Designing a small protein to fit AcuB

How does a small protein hold a surface on which exposed backbone, greasy side chains and carboxylates lie side by side? Each asks for different chemistry, and any polar group that gets buried must be repaid for the water it loses. That was the problem facing a 64-residue minibinder against the acetoin utilization protein AcuB from Echinimonadaceae.

The target sequence was: MTMQVDEIMNTELFTLGPDALLSNAKHLMSEHPIRHIPVVDSDQQLLGIISQRDVLSHGGMDANEQDSAPVSSIMTDHPYTISSKTGVVQAARLLKRQRFGCLPVVDNGKLVGMVTGSDFVEVAIQLMTMAENVVPDPIDEL

The starting binder was: MGEPLRVYRNEKDYIITEYPGGIVRQPPAFESDAERRERKVEKYFDEIMREFGGGRFRRRRRRR

In silico complex, binder last:
């Protein structure tokens, strides 16, 4: 028995189009607890990922240029993706090896979800908590 | 706080929330992503206990 990514992935995603501005990404990150925003085309095909680190580092732009730059000029192009049927352990190992904090989930060429390192921390907390509460079962009352 | 521009249900019953520069698309579900993950992880743990614990163990649980 194996958990698959579709069982734990985030499906409520903020996304941006490639022509969205860096200021749009900054605004979303200031209003919501997200550190990665997928950039998708009109067909929901994944074009890239813009991270909080990308927004903060600016790549040498001055302050006036930053807010009008398209996210496509800053994002990580062609990020590594997984399918929704990928095993949860395999996804965790991929996150551990990759320098990114997230794995976009793509099925049939379309973005369907995302997993992050913090999601696995939440899973680990739950599993360890449940394991700490394992007790011997009393003799069956029937 | 930024308000969405509009919220509607598309033809596949997904809930679409529009905001400047993008959209949020979510399935029409009774539970959040976090609640679903918690339920699925709990189910997985209980299945492991049943398959490998031989019915000799249970979890002490707190009511939600």
């Amino acid at each position: 028995m194996t958990m698959q990514v579709d069982e734990i992935m985030n499906t409520e995603l903020f996304t941006l189009g490639p022509d969205a501005l860096l200021s749009n990404a900054k605004h979303l990150m200031s209003e919501h607890p997200i550190r990665h925003i997928p950039v998708v085309d009109s067909d929901q095909q994944l074009l890239g990922i813009i991270s909080q680190r990308d927004v903060l580092s600016h790549g040498g732009m001055d302050a006036n240029e930053q807010d009008s730059a398209p996210v496509s000029s800053i994002m990580t192009d062609h990020p590594y993706t997984i399918s929704s049927k990928t095993g949860v352990v395999q996804a965790a190992r991929l996150l551990k090896r990759q320098r990114f904090g997230c794995l976009p989930v793509v099925d049939n060429g379309k973005l369907v979800g995302m997993v992050t390192g913090s999601d696995f921390v939440e899973v680990a907390i739950q599993l360890m908590t449940m394991a700490e509460n394992v007790v011997p079962d009393p003799i069956d009352e029937l | 706080m930024g308000e969405p521009l509009r919220v509607y249900r598309n033809e596949k019953d997904y809930i679409i929330t529009e905001y400047p520069g993008g959209i949020v698309r979510q399935p029409p579900a009774f539970e959040s992503d976090a609640e679903r993950r918690e339920r699925k992880v709990e189910k997985y743990f209980d299945e492991i206990m049943r398959e490998f614990g031989g019915g000799r163990f249970r979890r002490r649980r707190r009511r939600r």

All structures and binding effects here were computed, not measured, and may be mistaken.

At the start, the binder's third strand ran beside the target's Phe14 and Thr15, its helix lay across the target's Met3, Ile8, Val123, Leu127 and Met130, and its tail followed the target from Asn133 to Pro138. Each variant was made from, and compared with, the best design so far, which I will call the working design.

The first variant, K12N/G22I/Q26R, was a better predicted binder. Gly22 in the binder's third strand had only grazed the target, whereas isoleucine rested against the target's Leu28. Nearby, the binder's Arg26 lay along the target's Glu12, placing a positive charge near a negative one, while its Asn12 hardly reached the target. The hydrophobic contact and the charge pairing could both have helped. All three mutations entered the working design.

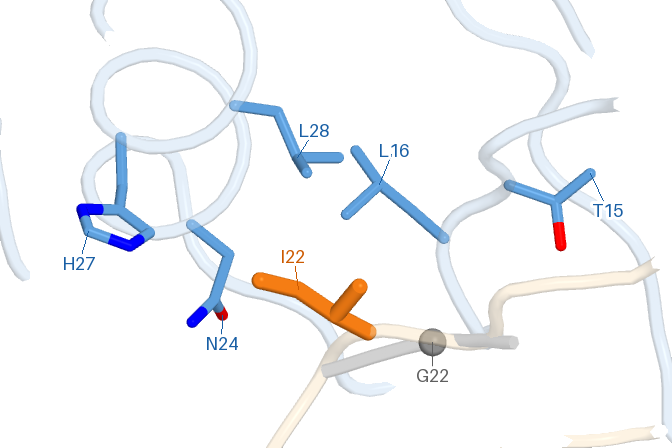
G22I is shown near target Thr15, Leu16 and Leu28, with the old side chain gray, the new one orange and target residues blue. Throughout, dashed lines are the polar contacts of just the one model drawn; the discussion ignores those that don't recur across predictions.

M1N/S32Y/F57R underperformed in silico. In the binder's tail, Phe57 had covered the target's Val134 and Pro136. Arginine shifted toward the target's Asp137 and Pro138 and took a backbone hydrogen bond to Val135, while its neighbors lost theirs, suggesting that the tail had slipped. The binder's Asn1 hydrogen-bonded to the target's His27, and its Tyr32 found no lasting partner.

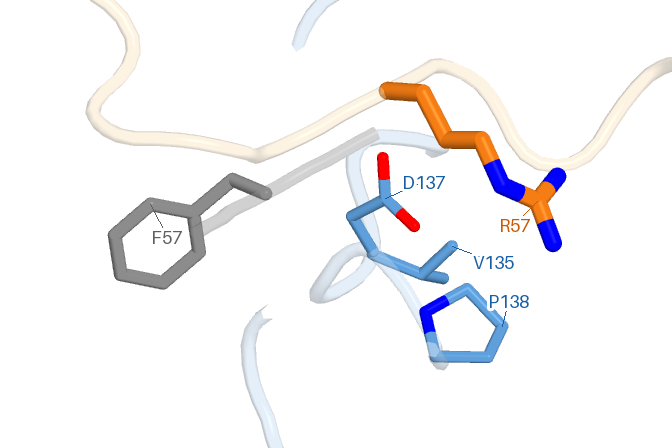
F57R is shown with target Val135, Asp137 and Pro138, the old binder laid onto the new pose.

With P27R/R60V, predicted binding was essentially unchanged. Just past the third strand, the binder's Arg27 hydrogen-bonded to the target's Thr11. In the tail, Val60 kept the backbone bond to the target's Asn133 and added contact with Val135. The binder's Arg26, Asp33 and Arg36 each gave up a contact, however, so gains and losses may have cancelled. The working design stayed as it was.

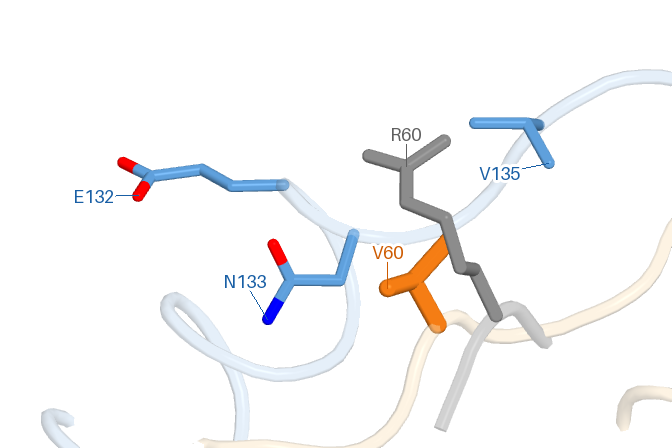
R60V is shown with target Glu132, Asn133 and Val135.

I23W/V24P/E51M gave a poorer predicted binder. The binder's Ile23 had paired its backbone with the target's Thr15, and its Val24 had leaned on the target's Phe14. Tryptophan still touched Thr15, but the pairing disappeared, as did that between the binder's Arg25 and the target's Leu13. Proline, which fits poorly within a strand, lost Phe14 and was a likely source of the disruption. On the helix, Met51 simply kept the contact with the target's Met1.

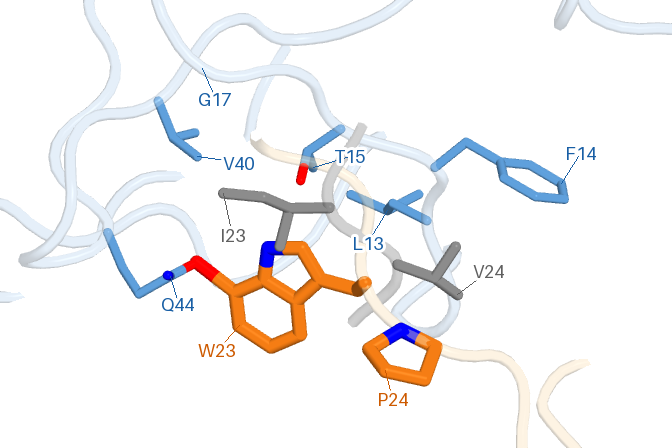
I23W/V24P is shown with target Leu13, Phe14 and Thr15.

R25E/R37G underperformed badly in silico, and no reliable bound structure emerged. The binder's Arg25 had hydrogen-bonded to the target's Gln44 and Leu111 backbone. Its Arg37, on the helix, had lain over the target's Ile8 and Val123 and formed a salt bridge with Asp119. Reversing a charge beside an acidic target while stripping a helix position to glycine plausibly weakened both regions at once.

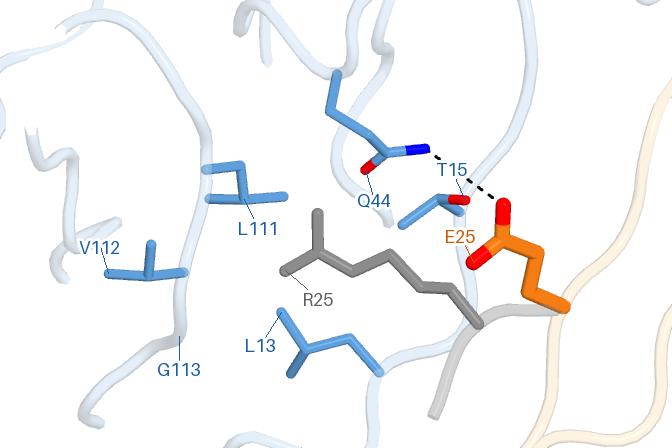
R25E is shown with target Leu13, Gln44, Leu111 and Val112.

Next came I22G/R26Q/F57H, a poorer predicted binder. Restoring the binder's Gly22 gave up the target's Leu28, and Gln26 still touched the target's Glu12 but without the opposing charge. In the tail, the smaller, more polar histidine reached the target's Val134 but not Pro136. Each change removed something, so none could be singled out.

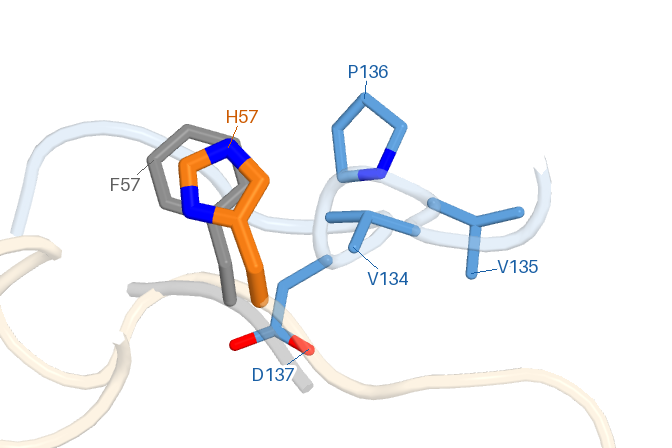
F57H is shown with target Val134, Val135 and Pro136.

R26M/F45E was a far poorer predicted binder, with no dependable pose. Phe45 of the binder's helix had sat among the target's Leu127, Met130, Ala131 and Val134. A carboxylate there would shed its water with no partner to compensate, which I take as the likeliest explanation, although Met26 also removed the binder's positive charge beside the target's Glu12.

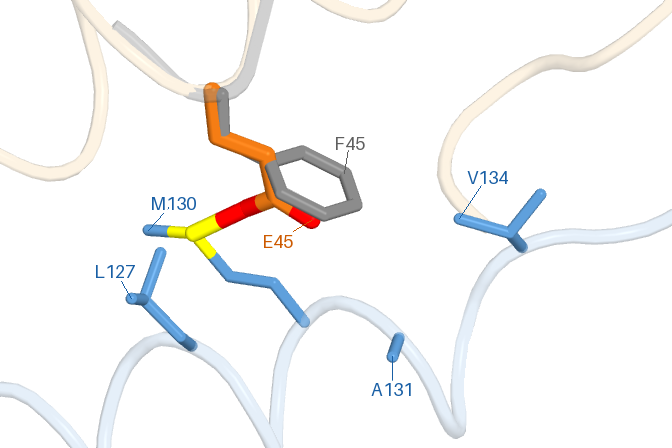
F45E is shown with target Leu127, Met130, Ala131 and Val134.

R37M/V41T performed about as well as the working design in silico and was not kept. The binder's Met37 lost arginine's hydrogen bonds and salt bridge but still covered the target's Ile8 and Val123. One helical turn along, Thr41 retained only the target's Leu127, where valine had also reached Met3, Val123 and Gln126. The salt bridge thus seemed dispensable, though the contacts did not explain why so many losses cost so little.

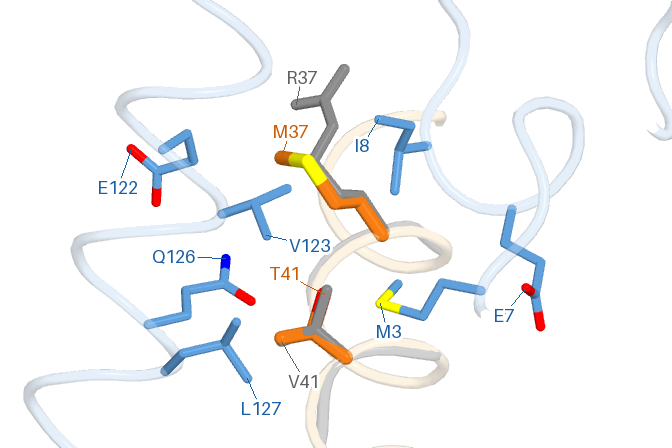
R37M/V41T is shown with target Met3, Ile8, Val123 and Leu127.

P20N/G21R/G55Y fell far behind in silico and yielded no trustworthy complex. In the loop before the binder's third strand, Pro20 had offered a backbone hydrogen bond to the target's Asn24, and Gly21 had skimmed the surface. Gly55, leading into the tail, had also made little contact. Proline and glycine often set the shape of turns, so the cause may have been conformational, but the contacts could not settle it.

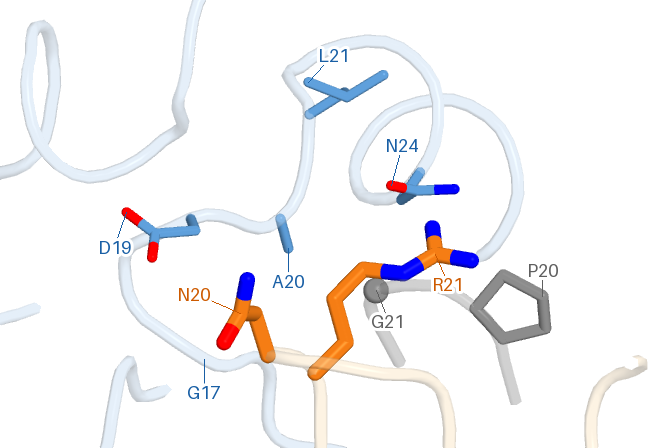
P20N/G21R is shown with target Gly17, Asp19, Ala20 and Asn24.

R37Y/F57W was a much poorer predicted binder. The binder's Tyr37 still covered the target's Ile8 and Val123, trading the Asp119 salt bridge and its other polar contacts for hydrogen bonds to the backbone of Glu122 and Val123. Its Trp57 spanned the target's Val134 through Pro136. Bulky rings may have been hard to accommodate, but the contacts alone did not account for so large a drop.

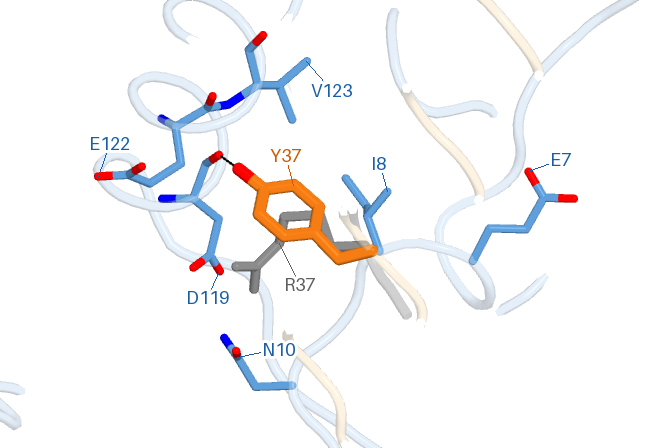
R37Y is shown with target Ile8, Asp119, Glu122 and Val123.

N12D/G21H outperformed the working design in silico. Where the binder's Gly21 had only skimmed the target, histidine settled against its Asp19, Ala20 and Asn24 and made a backbone hydrogen bond with Gly17, although the neighboring proline lost its own bond. The binder's Asp12 had no consistent partner, so the better-seated loop was the more visible explanation. Both mutations were carried forward.

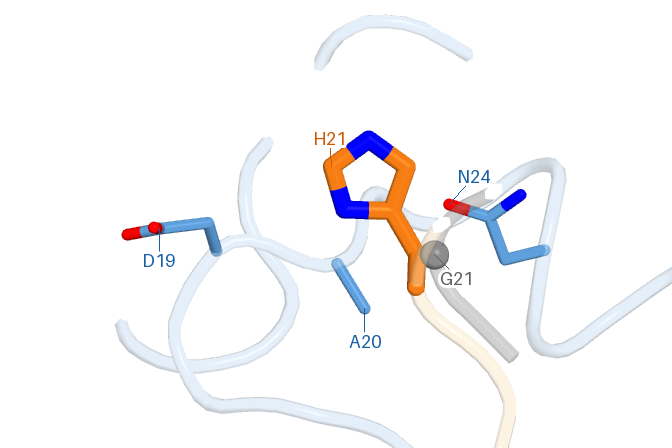
G21H is shown with target Asp19, Ala20 and Asn24.

Predicted binding weakened with D33V/F45L. Early in the binder's helix, Asp33 had hydrogen-bonded to the target's Thr11 and to the backbone there and at Glu12, which a valine side chain cannot do. The binder's Leu45 remained hydrophobic but touched only the target's Met130, leaving Leu127, Ala131 and Val134. Either the lost polar anchor or the underfilled patch could have been responsible.

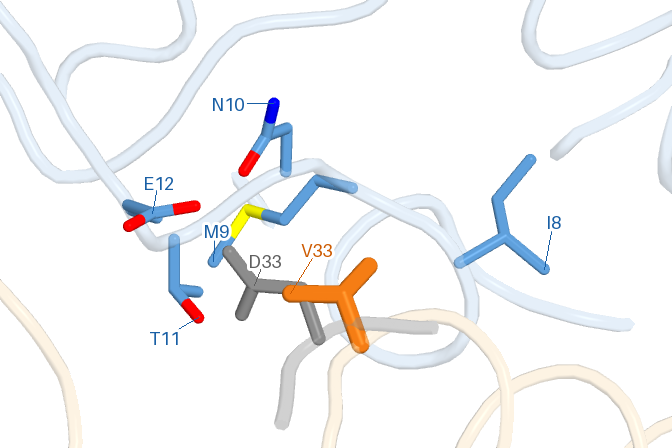
D33V is shown with target Asn10, Thr11 and Glu12.

R25L/P27R was a better predicted binder. The binder's Leu25 kept the backbone pairing with the target's Leu13 and replaced arginine's side-chain hydrogen bonds with packing against Gln44 and Leu111. Unlike proline, the binder's Arg27 had a backbone NH, and it extended the pairing to the target's Thr11. The binder's Tyr8 and Asn10 gained hydrogen bonds to the target's Gln44, and its Tyr14 to the Val112 backbone, although its Arg26 lost a salt bridge with Glu12. P27R had brought no gain alongside R60V, so leucine or the combination probably mattered. This became the working design.

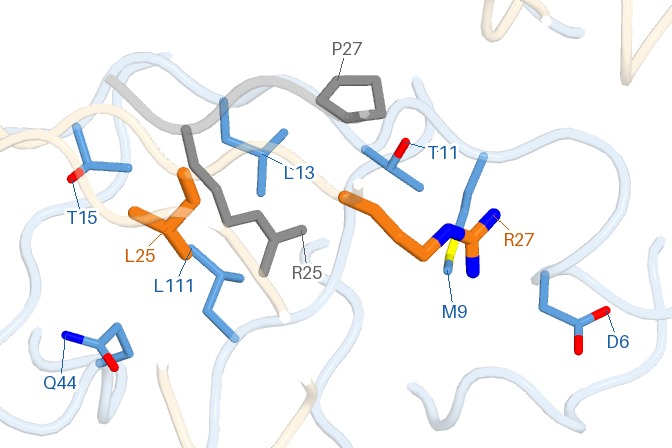
R25L/P27R is shown with target Thr11, Leu13, Gln44 and Leu111.

Y14N/E38R/F57R underperformed in silico. In the binder's second strand, Asn14 was too short to keep tyrosine's hold on the target's Val112. On the helix, Arg38 met the target's Gln126 much as glutamate had. The binder's Arg57 again abandoned the target's Val134 and Pro136, and its neighbors again lost backbone bonds, strengthening the suspicion that phenylalanine kept the tail in register.

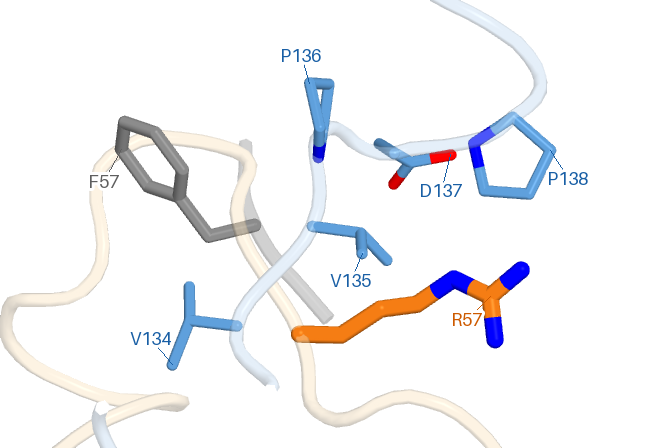
F57R is shown with target Val134, Val135, Pro136 and Pro138.

D33N/R36V/R56N also proved a poorer predicted binder. The binder's Asn33 retained hydrogen bonds to the target's Thr11 but lost the Glu12 backbone. On the same helix, Arg36 had reached the backbone of the target's Asp6, Glu7 and Met9, and valine made no lasting contact. In the tail, Asn56 preserved the backbone bond to the target's Asp137, so the cost probably lay in the helix.

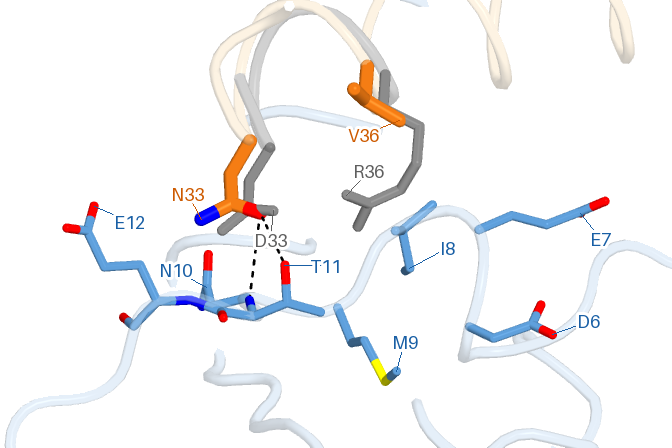
D33N/R36V is shown with target Asp6, Glu7, Met9, Thr11 and Glu12.

D12N/H21G made little difference in silico and was set aside. The binder's Asn12 only brushed the target, and its Gly21 lost histidine's packing but kept the backbone bond to the target's Gly17. Undoing an earlier gain thus cost little, perhaps because that bond mattered more than the ring, or because the extended strand pairing now steadied the region.

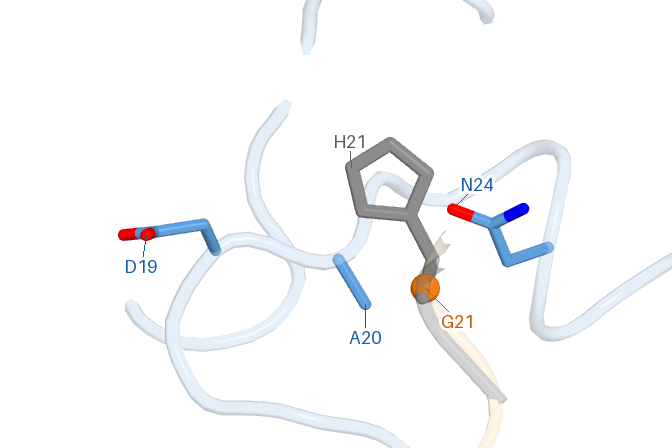
H21G is shown with target Asp19, Ala20 and Asn24.

I16M/H21N/R37H yielded a poorer predicted binder. The binder's Met16 still touched the target's Gln44, and its Asn21 hydrogen-bonded to the target's Asn24. Its His37 kept contact with the target's Ile8 and Val123 but lost the backbone hydrogen bond and the Asp119 salt bridge. Methionine had been tolerated without those, so ring shape may have mattered, as may the binder's Tyr8 and Leu25 losing their respective contacts with the target's Gln44 and Leu111.

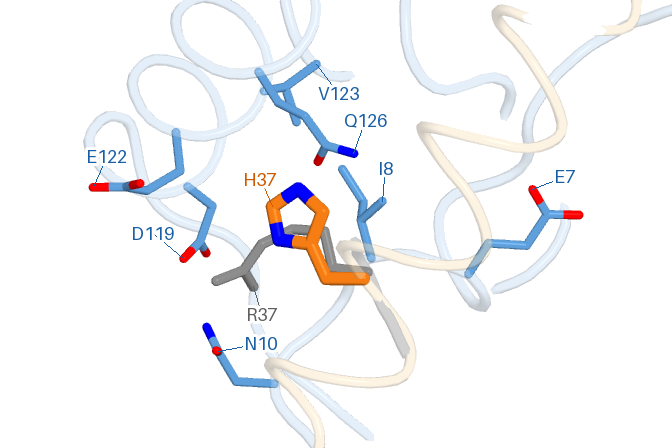
R37H is shown with target Ile8, Asp119 and Val123.

The best design overall therefore carried K12D/G21H/G22I/R25L/Q26R/P27R. It was a far better predicted binder than the start, with a confidently modelled interface.

Its sequence was: MGEPLRVYRNEDDYIITEYPHIIVLRRPAFESDAERRERKVEKYFDEIMREFGGGRFRRRRRRR

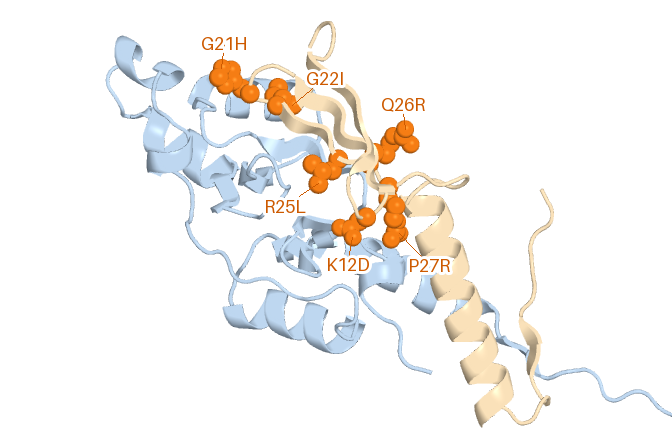
The whole final complex is shown with the target pale blue, the binder pale orange and the side chains that differ from the start as orange spheres.

So what did this target want? Mutations always came in groups, so these preferences are inferences. The predictions favored an unbroken binder strand paired with the target's Thr11, Leu13 and Thr15, with hydrophobic side chains at binder positions 22, 24 and 25, arginine at 26 near the target's Glu12, and a backbone NH at 27. Beside it, the binder's Tyr14 supplied reach and a hydrogen bond, while its histidine at 21 appeared optional.

On the binder's helix, the predictions favored Asp33 and Arg36 to engage exposed target backbone, a long, flexible side chain such as arginine or methionine at 37, and phenylalanine at 45 to fill the hydrophobic patch. In the tail they favored Phe57 over the target's Val134 and Pro136. They counted against proline within the pairing strand, glutamate at 25 or 45, glycine or rings at 37, replacing Phe57, and remodelling the turns around 20 and 55 together.